Substitutions on a nanobody facing the phosphocarrier protein HPr

A glutamine on a helix of the bacterial phosphocarrier protein HPr lies at the centre of the site considered here. The binder is a nanobody, which meets the target with its three loops (CDR1, CDR2 and CDR3) and part of its framework.

Target, HPr: MRCVDLRIVNKLGLHARASSKFIQVARQFRCNIEIGVRDGELVDAKGILNLLTLAAGKGTVLTLRVNGEDEEDALEALKSIIADRFGEAE
Starting binder: QVQLQESGGGLVQAGGSLRLSCAVSGSISDDALLGWYRQAPGKQREFVASIFSSGQEYYRDSVKGRFTISRDNAKNTVYLQMNSLKPEDTAVYYCNAVPDPDIALGIFKTYWGQGTQVTVSS

Predicted structure:
Amino acid sequence: MRCVDLRIVNKLGLHARASSKFIQVARQFRCNIEIGVRDGELVDAKGILNLLTLAAGKGTVLTLRVNGEDEEDALEALKSIIADRFGEAE
Amino acid sequence: QVQLQESGGGLVQAGGSLRLSCAVSGSISDDALLGWYRQAPGKQREFVASIFSSGQEYYRDSVKGRFTISRDNAKNTVYLQMNSLKPEDTAVYYCNAVPDPDIALGIFKTYWGQGTQVTVSS
Repeated sequence: MRCVDLRIVNKLGLHARASSKFIQVARQFRCNIEIGVRDGELVDAKGILNLLTLAAGKGTVLTLRVNGEDEEDALEALKSIIADRFGEAE
Repeated sequence: QVQLQESGGGLVQAGGSLRLSCAVSGSISDDALLGWYRQAPGKQREFVASIFSSGQEYYRDSVKGRFTISRDNAKNTVYLQMNSLKPEDTAVYYCNAVPDPDIALGIFKTYWGQGTQVTVSS
């Protein structure tokens, strides 16, 4: 099991399109993936409504918890898409 | 029903190159995230690379700089160009597809191919 904190860096944050991309990456992996605002409740990161409900804006720190056989690969992929601003220019 | 069929595997000497192809048939949106996994004998299946329809790519660290993923949306095909192959790259390579959730209202599936063998000899 791995648990890390990650900062949202894209201008629009976890809006609908960014959340869809996050989910597509998360669903490539078999492990359990959970996400939430730091110190908040963790929810299943493979559910689109869960991510939209977070309403995480730029600068928000999220906790990402991964647990399963492919957890290291999942963690690296999800860190990468967040760091890459979900492919957004800003 | 969606089907994924890999091809292009084979036997190659260390340092050589192979190009894998995965044809996606059936009703899947162009927005699907396409990817490659591999499984060596006695080991767990591991992520290799993935690509969005926009062209945004992700790689496991051990293949960065050696492998390149690409896709041809007109042919509905994803490719893995594997260069500088090493014996530790020997595995069955699987193609994977994850549909865009905005298009898959009510139905949400991940699709896998049957795999293609890659063997790298020293």

That glutamine is the target's Gln24. In the starting design it meets the binder's Asp31 and Leu33 from CDR1, Phe52 from CDR2 and Val98 from CDR3. Around it the target offers basic residues (Arg17, Lys21, Arg27, Arg30), a greasy patch (Val25, Ala77, Ile81) and some acids (Asp73, Asp84). Structures and shifts in binding alike are predicted here, not measured, and whether any design really binds is unknown. Each mutant is compared with the template, the best design so far, which at first is the starting binder.

1. Leu33, in CDR1 of the binder, packs against the target's Gln24, Val25 and Gln28. The substitution is Leu33Val. Does this mutant retain less affinity for the target than the template?
Prediction: Yes, it retains far less, and the template is unchanged. The mutant's pose is too uncertain for new contacts to be read. Valine is also nonpolar but shorter, so it probably fills the space beside the helix less well.

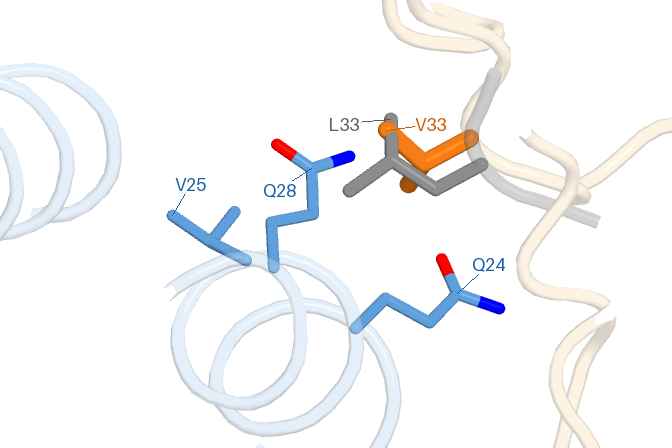
Leu33Val, with the old side chain in gray, the new one in orange and the target's Gln24, Val25 and Gln28 in blue. Only one of the repeated predictions is pictured each time, with dashes for its possible hydrogen bonds; the description keeps to bonds found in a majority of the models.

2. Ala104 lies in CDR3 and has no steady contact with the target. True or false: Ala104Pro makes the nanobody a weaker binder of the target.
Prediction: False; it becomes a stronger binder, and Pro104 joins the template. The proline does not touch the target either. Elsewhere, the binder's Gln44 now packs on Arg30, and the backbones of Arg45 and Asp61 hydrogen-bond to Arg30 and Asp73. Gln56 loses its hydrogen bond to Asp84, and Phe108 its backbone bond to Arg27. Proline stiffens a chain, which may steady the loop, but the contacts do not settle the matter.

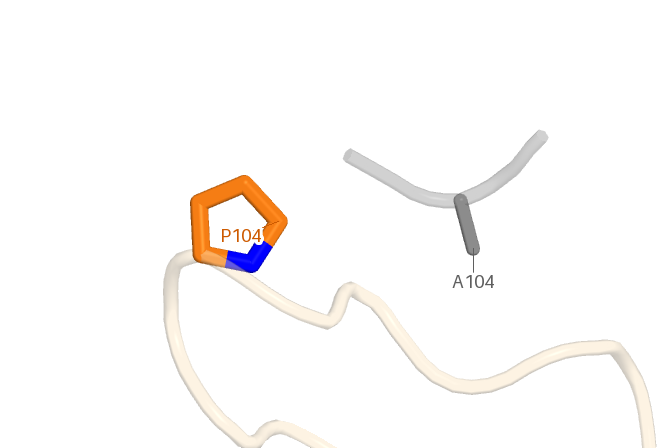
Ala104Pro, with the old binder laid onto the new pose; no target residue is close enough to be drawn.

3. Thr110, near the end of CDR3, makes no steady contact with the target. What is the expected binding outcome of Thr110Asp?
Prediction: Probably improved binding, so Asp110 is carried forward. The new side chain forms a salt bridge with the target's Arg27. The likely reason is simple: a negative charge now faces a positive one that threonine left unpaired.

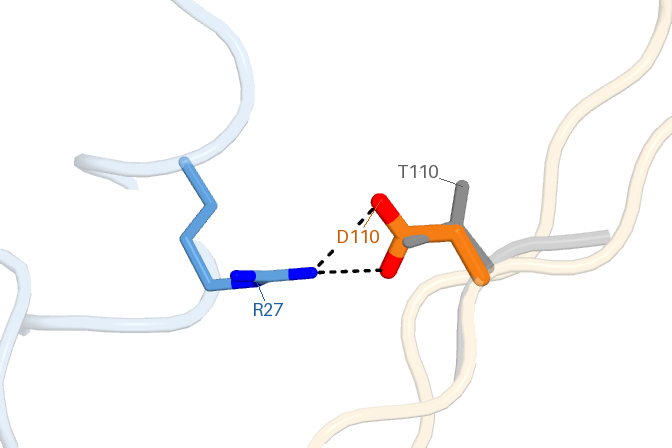
Thr110Asp, with the target's Arg27.

4. Asp110 now holds that salt bridge with Arg27. The next substitution is Asp110Gly. Is this mutant better, worse, or the same as the template for binding the target?
Prediction: Worse, by a wide margin; Asp110 stays. No dependable pose remains from which to read contacts. Glycine has no charge to offer Arg27. Threonine had none either, yet its pose held, so glycine's added flexibility may also contribute.

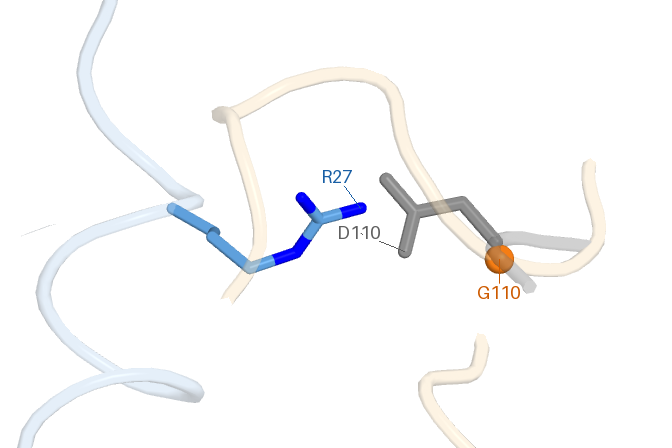
Asp110Gly, laid onto the earlier design's pose, with the target's Arg27.

5. Tyr58, in CDR2, packs on the target's Val25, Ala77 and Ile81. Relative to the template, would Tyr58Phe be expected to raise or lower binding?
Prediction: Raise it, most likely; Phe58 enters the template. The ring packs on the same three residues, and nearby Gln56 gains a hydrogen bond to Ser80. Phenylalanine lacks tyrosine's polar hydroxyl, which plausibly suits so nonpolar a patch.

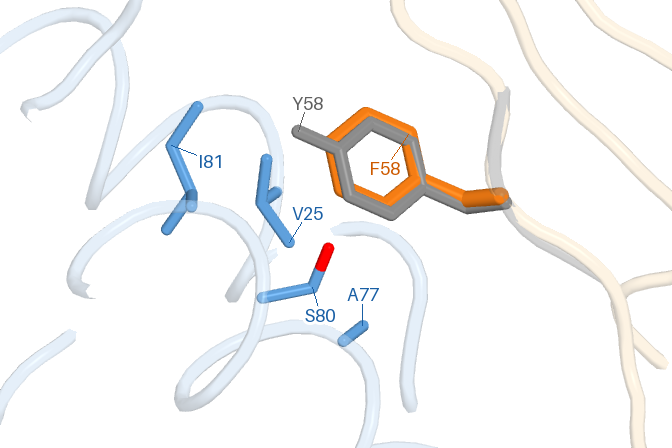
Tyr58Phe, with the target's Val25, Ala77, Ser80 and Ile81.

6. Leu33 comes up again, still packed on the target's Gln24, Val25 and Gln28. This time the substitution is Leu33His. Does the mutant hold less affinity than the template?
Prediction: Yes, much less, and Leu33 remains. The binder is no longer placed with confidence. Histidine brings a polar ring where a greasy chain had been, probably a poor exchange beside Val25.

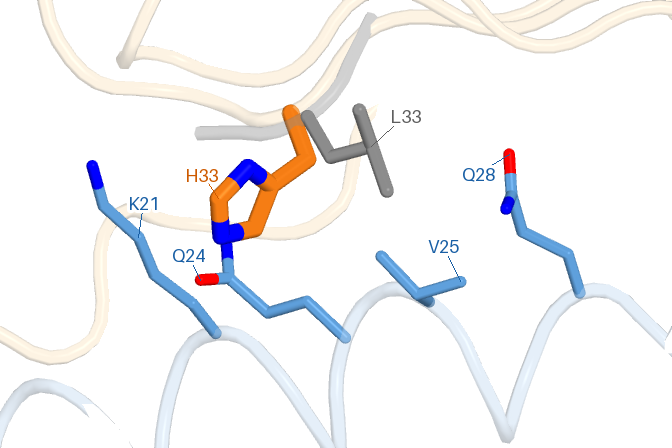
Leu33His, laid onto the earlier design's pose, with the target's Lys21, Gln24, Val25 and Gln28.

7. Phe108, in CDR3, packs on the target's Ile23 and Arg27. True or false: Phe108Glu makes the nanobody a weaker binder.
Prediction: True; it becomes far weaker, and the template keeps Phe108. The mutant yields no trustworthy contacts. Glutamate's charge is opposite to that of Arg27, but it gives up the aromatic ring and is ill suited to Ile23. The lost packing probably outweighs any attraction between charges.

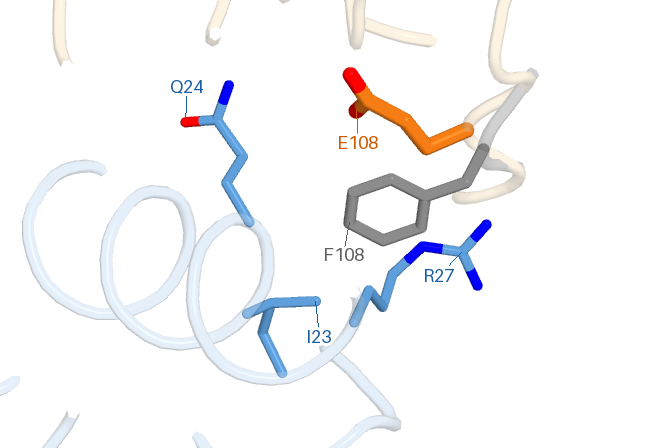
Phe108Glu, laid onto the earlier design's pose, with the target's Ile23, Gln24 and Arg27.

8. Ser50, in CDR2, hydrogen-bonds to the target's Gln28. What is the expected binding outcome of Ser50His?
Prediction: Probably greatly diminished binding; Ser50 stays. The model cannot settle on a pose. Histidine can also form hydrogen bonds, so polarity alone is an unlikely explanation. Its much larger side chain may crowd a spot that serine fits.

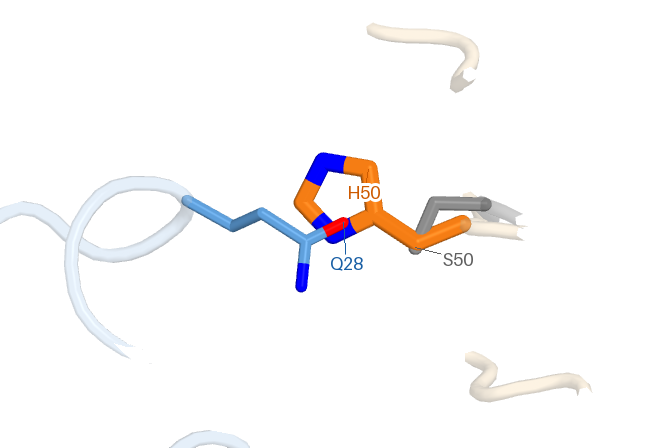
Ser50His, laid onto the earlier design's pose, with the target's Gln28.

9. Val98, in CDR3, packs on the target's Gln24 and hydrogen-bonds to it through its own backbone. Is the Val98Ile mutant better, worse, or the same as the template?
Prediction: Better, and Ile98 is carried forward. The backbone hydrogen bond to Gln24 persists, while the side chain now packs on Arg27 and Gln28 as well as Gln24. Isoleucine is slightly larger and just as nonpolar, so the wider contact is the likely source of the gain.

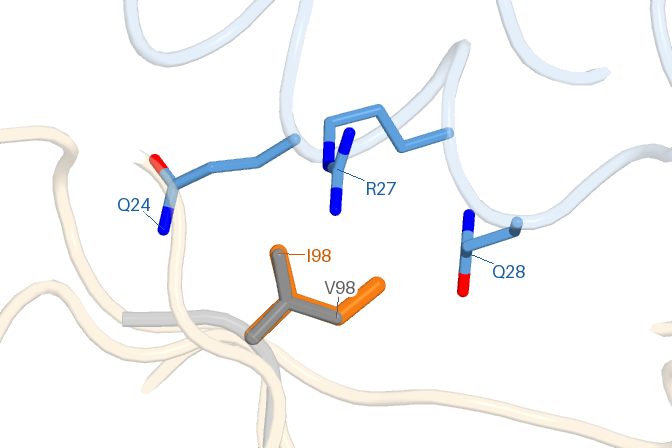
Val98Ile, with the target's Gln24, Arg27 and Gln28.

10. Asp100, in CDR3, hydrogen-bonds to the target's Ser20. Would Asp100Asn be expected to raise or lower binding relative to the template?
Prediction: Neither; binding stays about the same, and the template keeps Asp100. Asn100 still hydrogen-bonds to Ser20. Pro101 gains packing on Gln24, while the binder's Asp31 loses its salt bridge with Arg17. Asparagine is close to aspartate in size and remains polar, which may be why so little changes.

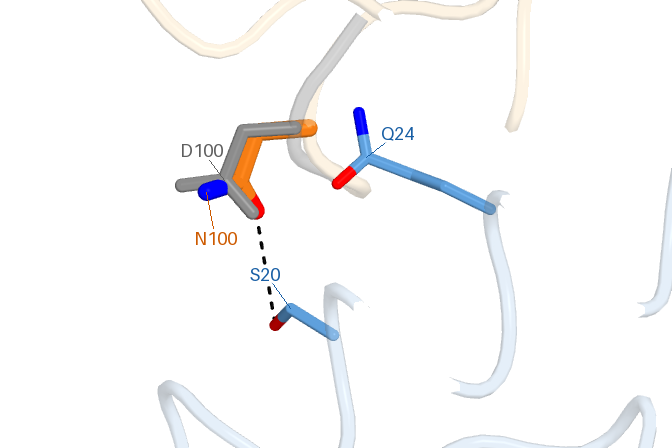
Asp100Asn, with the target's Ser20 and Gln24.

11. A third substitution at the same CDR1 position is Leu33Gln, again replacing a leucine packed on the target's Gln24, Val25 and Gln28. Does it leave the binder with less affinity than the template?
Prediction: Yes, far less; Leu33 stays. Once more the pose is unreliable. Glutamine is not short like valine, but it is polar. Taken with the valine and histidine mutants, this suggests that the position needs both leucine's reach and its greasiness.

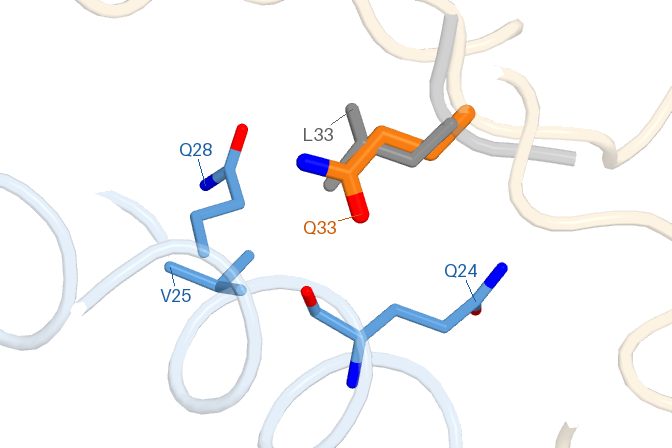
Leu33Gln, laid onto the earlier design's pose, with the target's Gln24, Val25 and Gln28.

12. Three substitutions arrive together: Phe58Tyr, Ile98Val and Phe108Ala. In the template, Phe58 packs on Val25, Ala77 and Ile81; Ile98 on Gln24, Arg27 and Gln28; Phe108 on Ile23 and Arg27. True or false: the combination makes a weaker binder.
Prediction: True; it is far weaker, and none of the three is kept. Tyr58 packs on Ser80 and Ile81, Val98 on Gln24 alone, and Ala108 on Arg27, with a backbone hydrogen bond there too. Gln56 loses its hydrogen bonds to Ser80, and Arg45 its backbone bond to Arg30. Less nonpolar packing is a reasonable overall explanation, but the shares cannot be separated. The first two undo changes that helped earlier; Phe108Ala has not been tried alone.

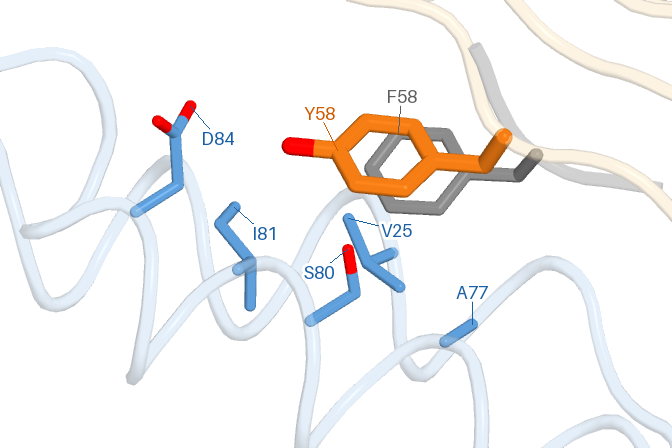
A close-up of Phe58Tyr, with the target's Val25, Ala77, Ser80, Ile81 and Asp84.

13. Asp31, in CDR1, forms salt bridges with the target's Arg17 and Lys21, and its backbone hydrogen-bonds to Gln24. What is the expected binding outcome of Asp31Trp?
Prediction: Probably much diminished binding; Asp31 stays. No clear pose emerges. Tryptophan is bulky and uncharged, so it cannot answer the two basic residues as aspartate does.

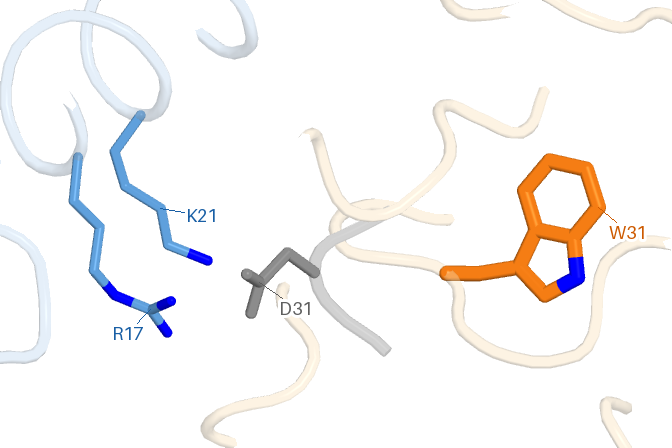
Asp31Trp, laid onto the earlier design's pose, with the target's Arg17 and Lys21.

14. Tyr59, in CDR2, has no steady contact with the target. Is the Tyr59Phe mutant better, worse, or the same as the template?
Prediction: About the same, so Tyr59 is retained. Phe59 does not contact the target either. The backbone hydrogen bond from Arg45 to Arg30 disappears, with no visible cost. A hydroxyl lost away from the interface would be expected to matter little.

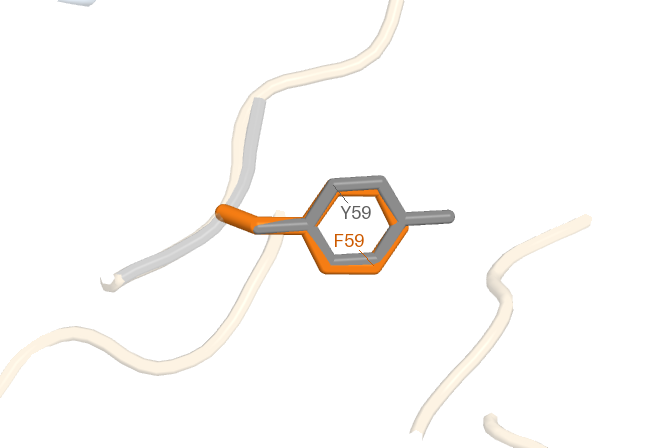
Tyr59Phe; no target residue is close enough to be drawn.

15. Pro101, in CDR3, packs on the target's Ser20. Would Pro101Ser be expected to raise or lower binding?
Prediction: Neither, most likely; the template keeps Pro101. Ser101 has no steady contact, Ile98 no longer packs on Gln28, and Asp100 loses its hydrogen bond to Ser20. Why these losses cost nothing is not evident from the contacts.

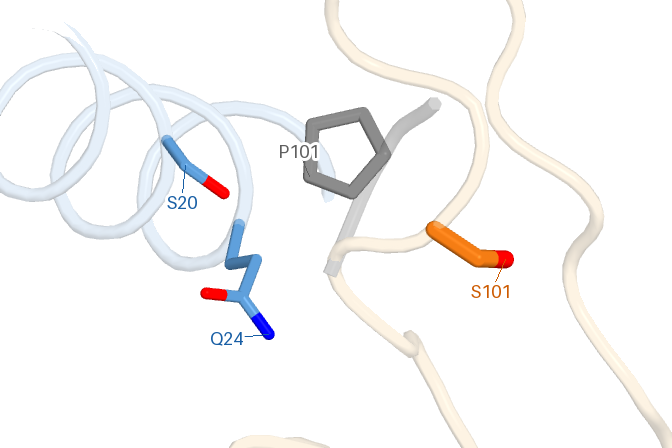
Pro101Ser, with the target's Ser20 and Gln24.

16. The last mutant combines Gln56Lys and Glu57Thr in CDR2 with Pro101Leu in CDR3. Gln56 hydrogen-bonds to Ser80 and packs on Asp84, Glu57 has no steady contact, and Pro101 packs on Ser20. Does the mutant retain less affinity than the template?
Prediction: No, it holds more, and all three substitutions are adopted. Lys56 keeps a hydrogen bond to Ser80 and packs on Ser80 and Asp84; Thr57 still touches nothing steadily. Leu101 packs on Ile48, and its backbone hydrogen-bonds to Ser20. A positive lysine near Asp84 and a greasy leucine on Ile48 both make sense, but nothing here isolates either one's contribution.

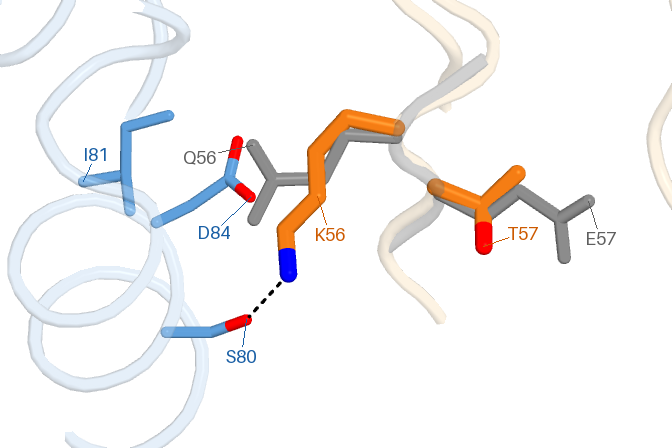
Gln56Lys and Glu57Thr, with the target's Ser80, Ile81 and Asp84.

The template now stands as the best design overall, predicted to bind far better than the starting binder. It carries Gln56Lys, Glu57Thr, Tyr58Phe, Val98Ile, Pro101Leu, Ala104Pro and Thr110Asp.

Final binder: QVQLQESGGGLVQAGGSLRLSCAVSGSISDDALLGWYRQAPGKQREFVASIFSSGKTFYRDSVKGRFTISRDNAKNTVYLQMNSLKPEDTAVYYCNAIPDLDIPLGIFKDYWGQGTQVTVSS

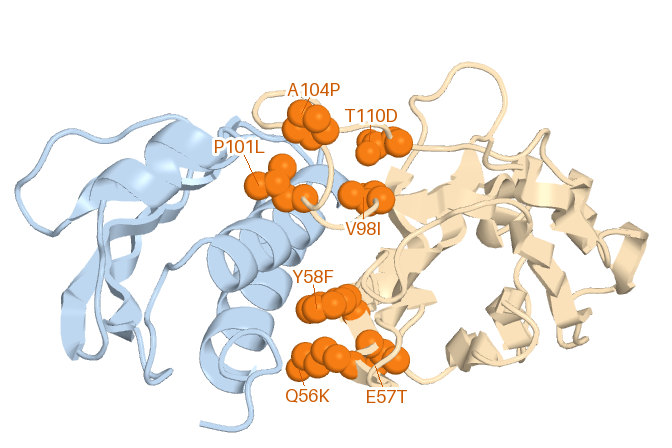
The whole final complex, with the target in pale blue, the binder in pale orange and the side chains that differ from the start as orange spheres.

What does this target want from a binder? Along the helix bearing Gln24, the predictions favor leucine at position 33, since shorter or polar replacements there all fare far worse. They favor isoleucine over valine at 98, and phenylalanine over tyrosine at 58, against the patch of Val25, Ala77 and Ile81. Phe108 looks important for packing on Ile23 and Arg27: glutamate fails there, and alanine fails in company with other changes.

The basic residues call for acids: Asp31 toward Arg17 and Lys21, and Asp110 toward Arg27. Position 50 appears to want a small polar residue beside Gln28. Lysine at 56 and leucine at 101 are promising but untested apart. Pro104 helps without touching the target, while positions 59 and 100 tolerate the close relatives tried.

The predictions advise against trimming or polarizing the greasy contacts, removing the acids that face basic residues, or forcing a bulky side chain in at position 50.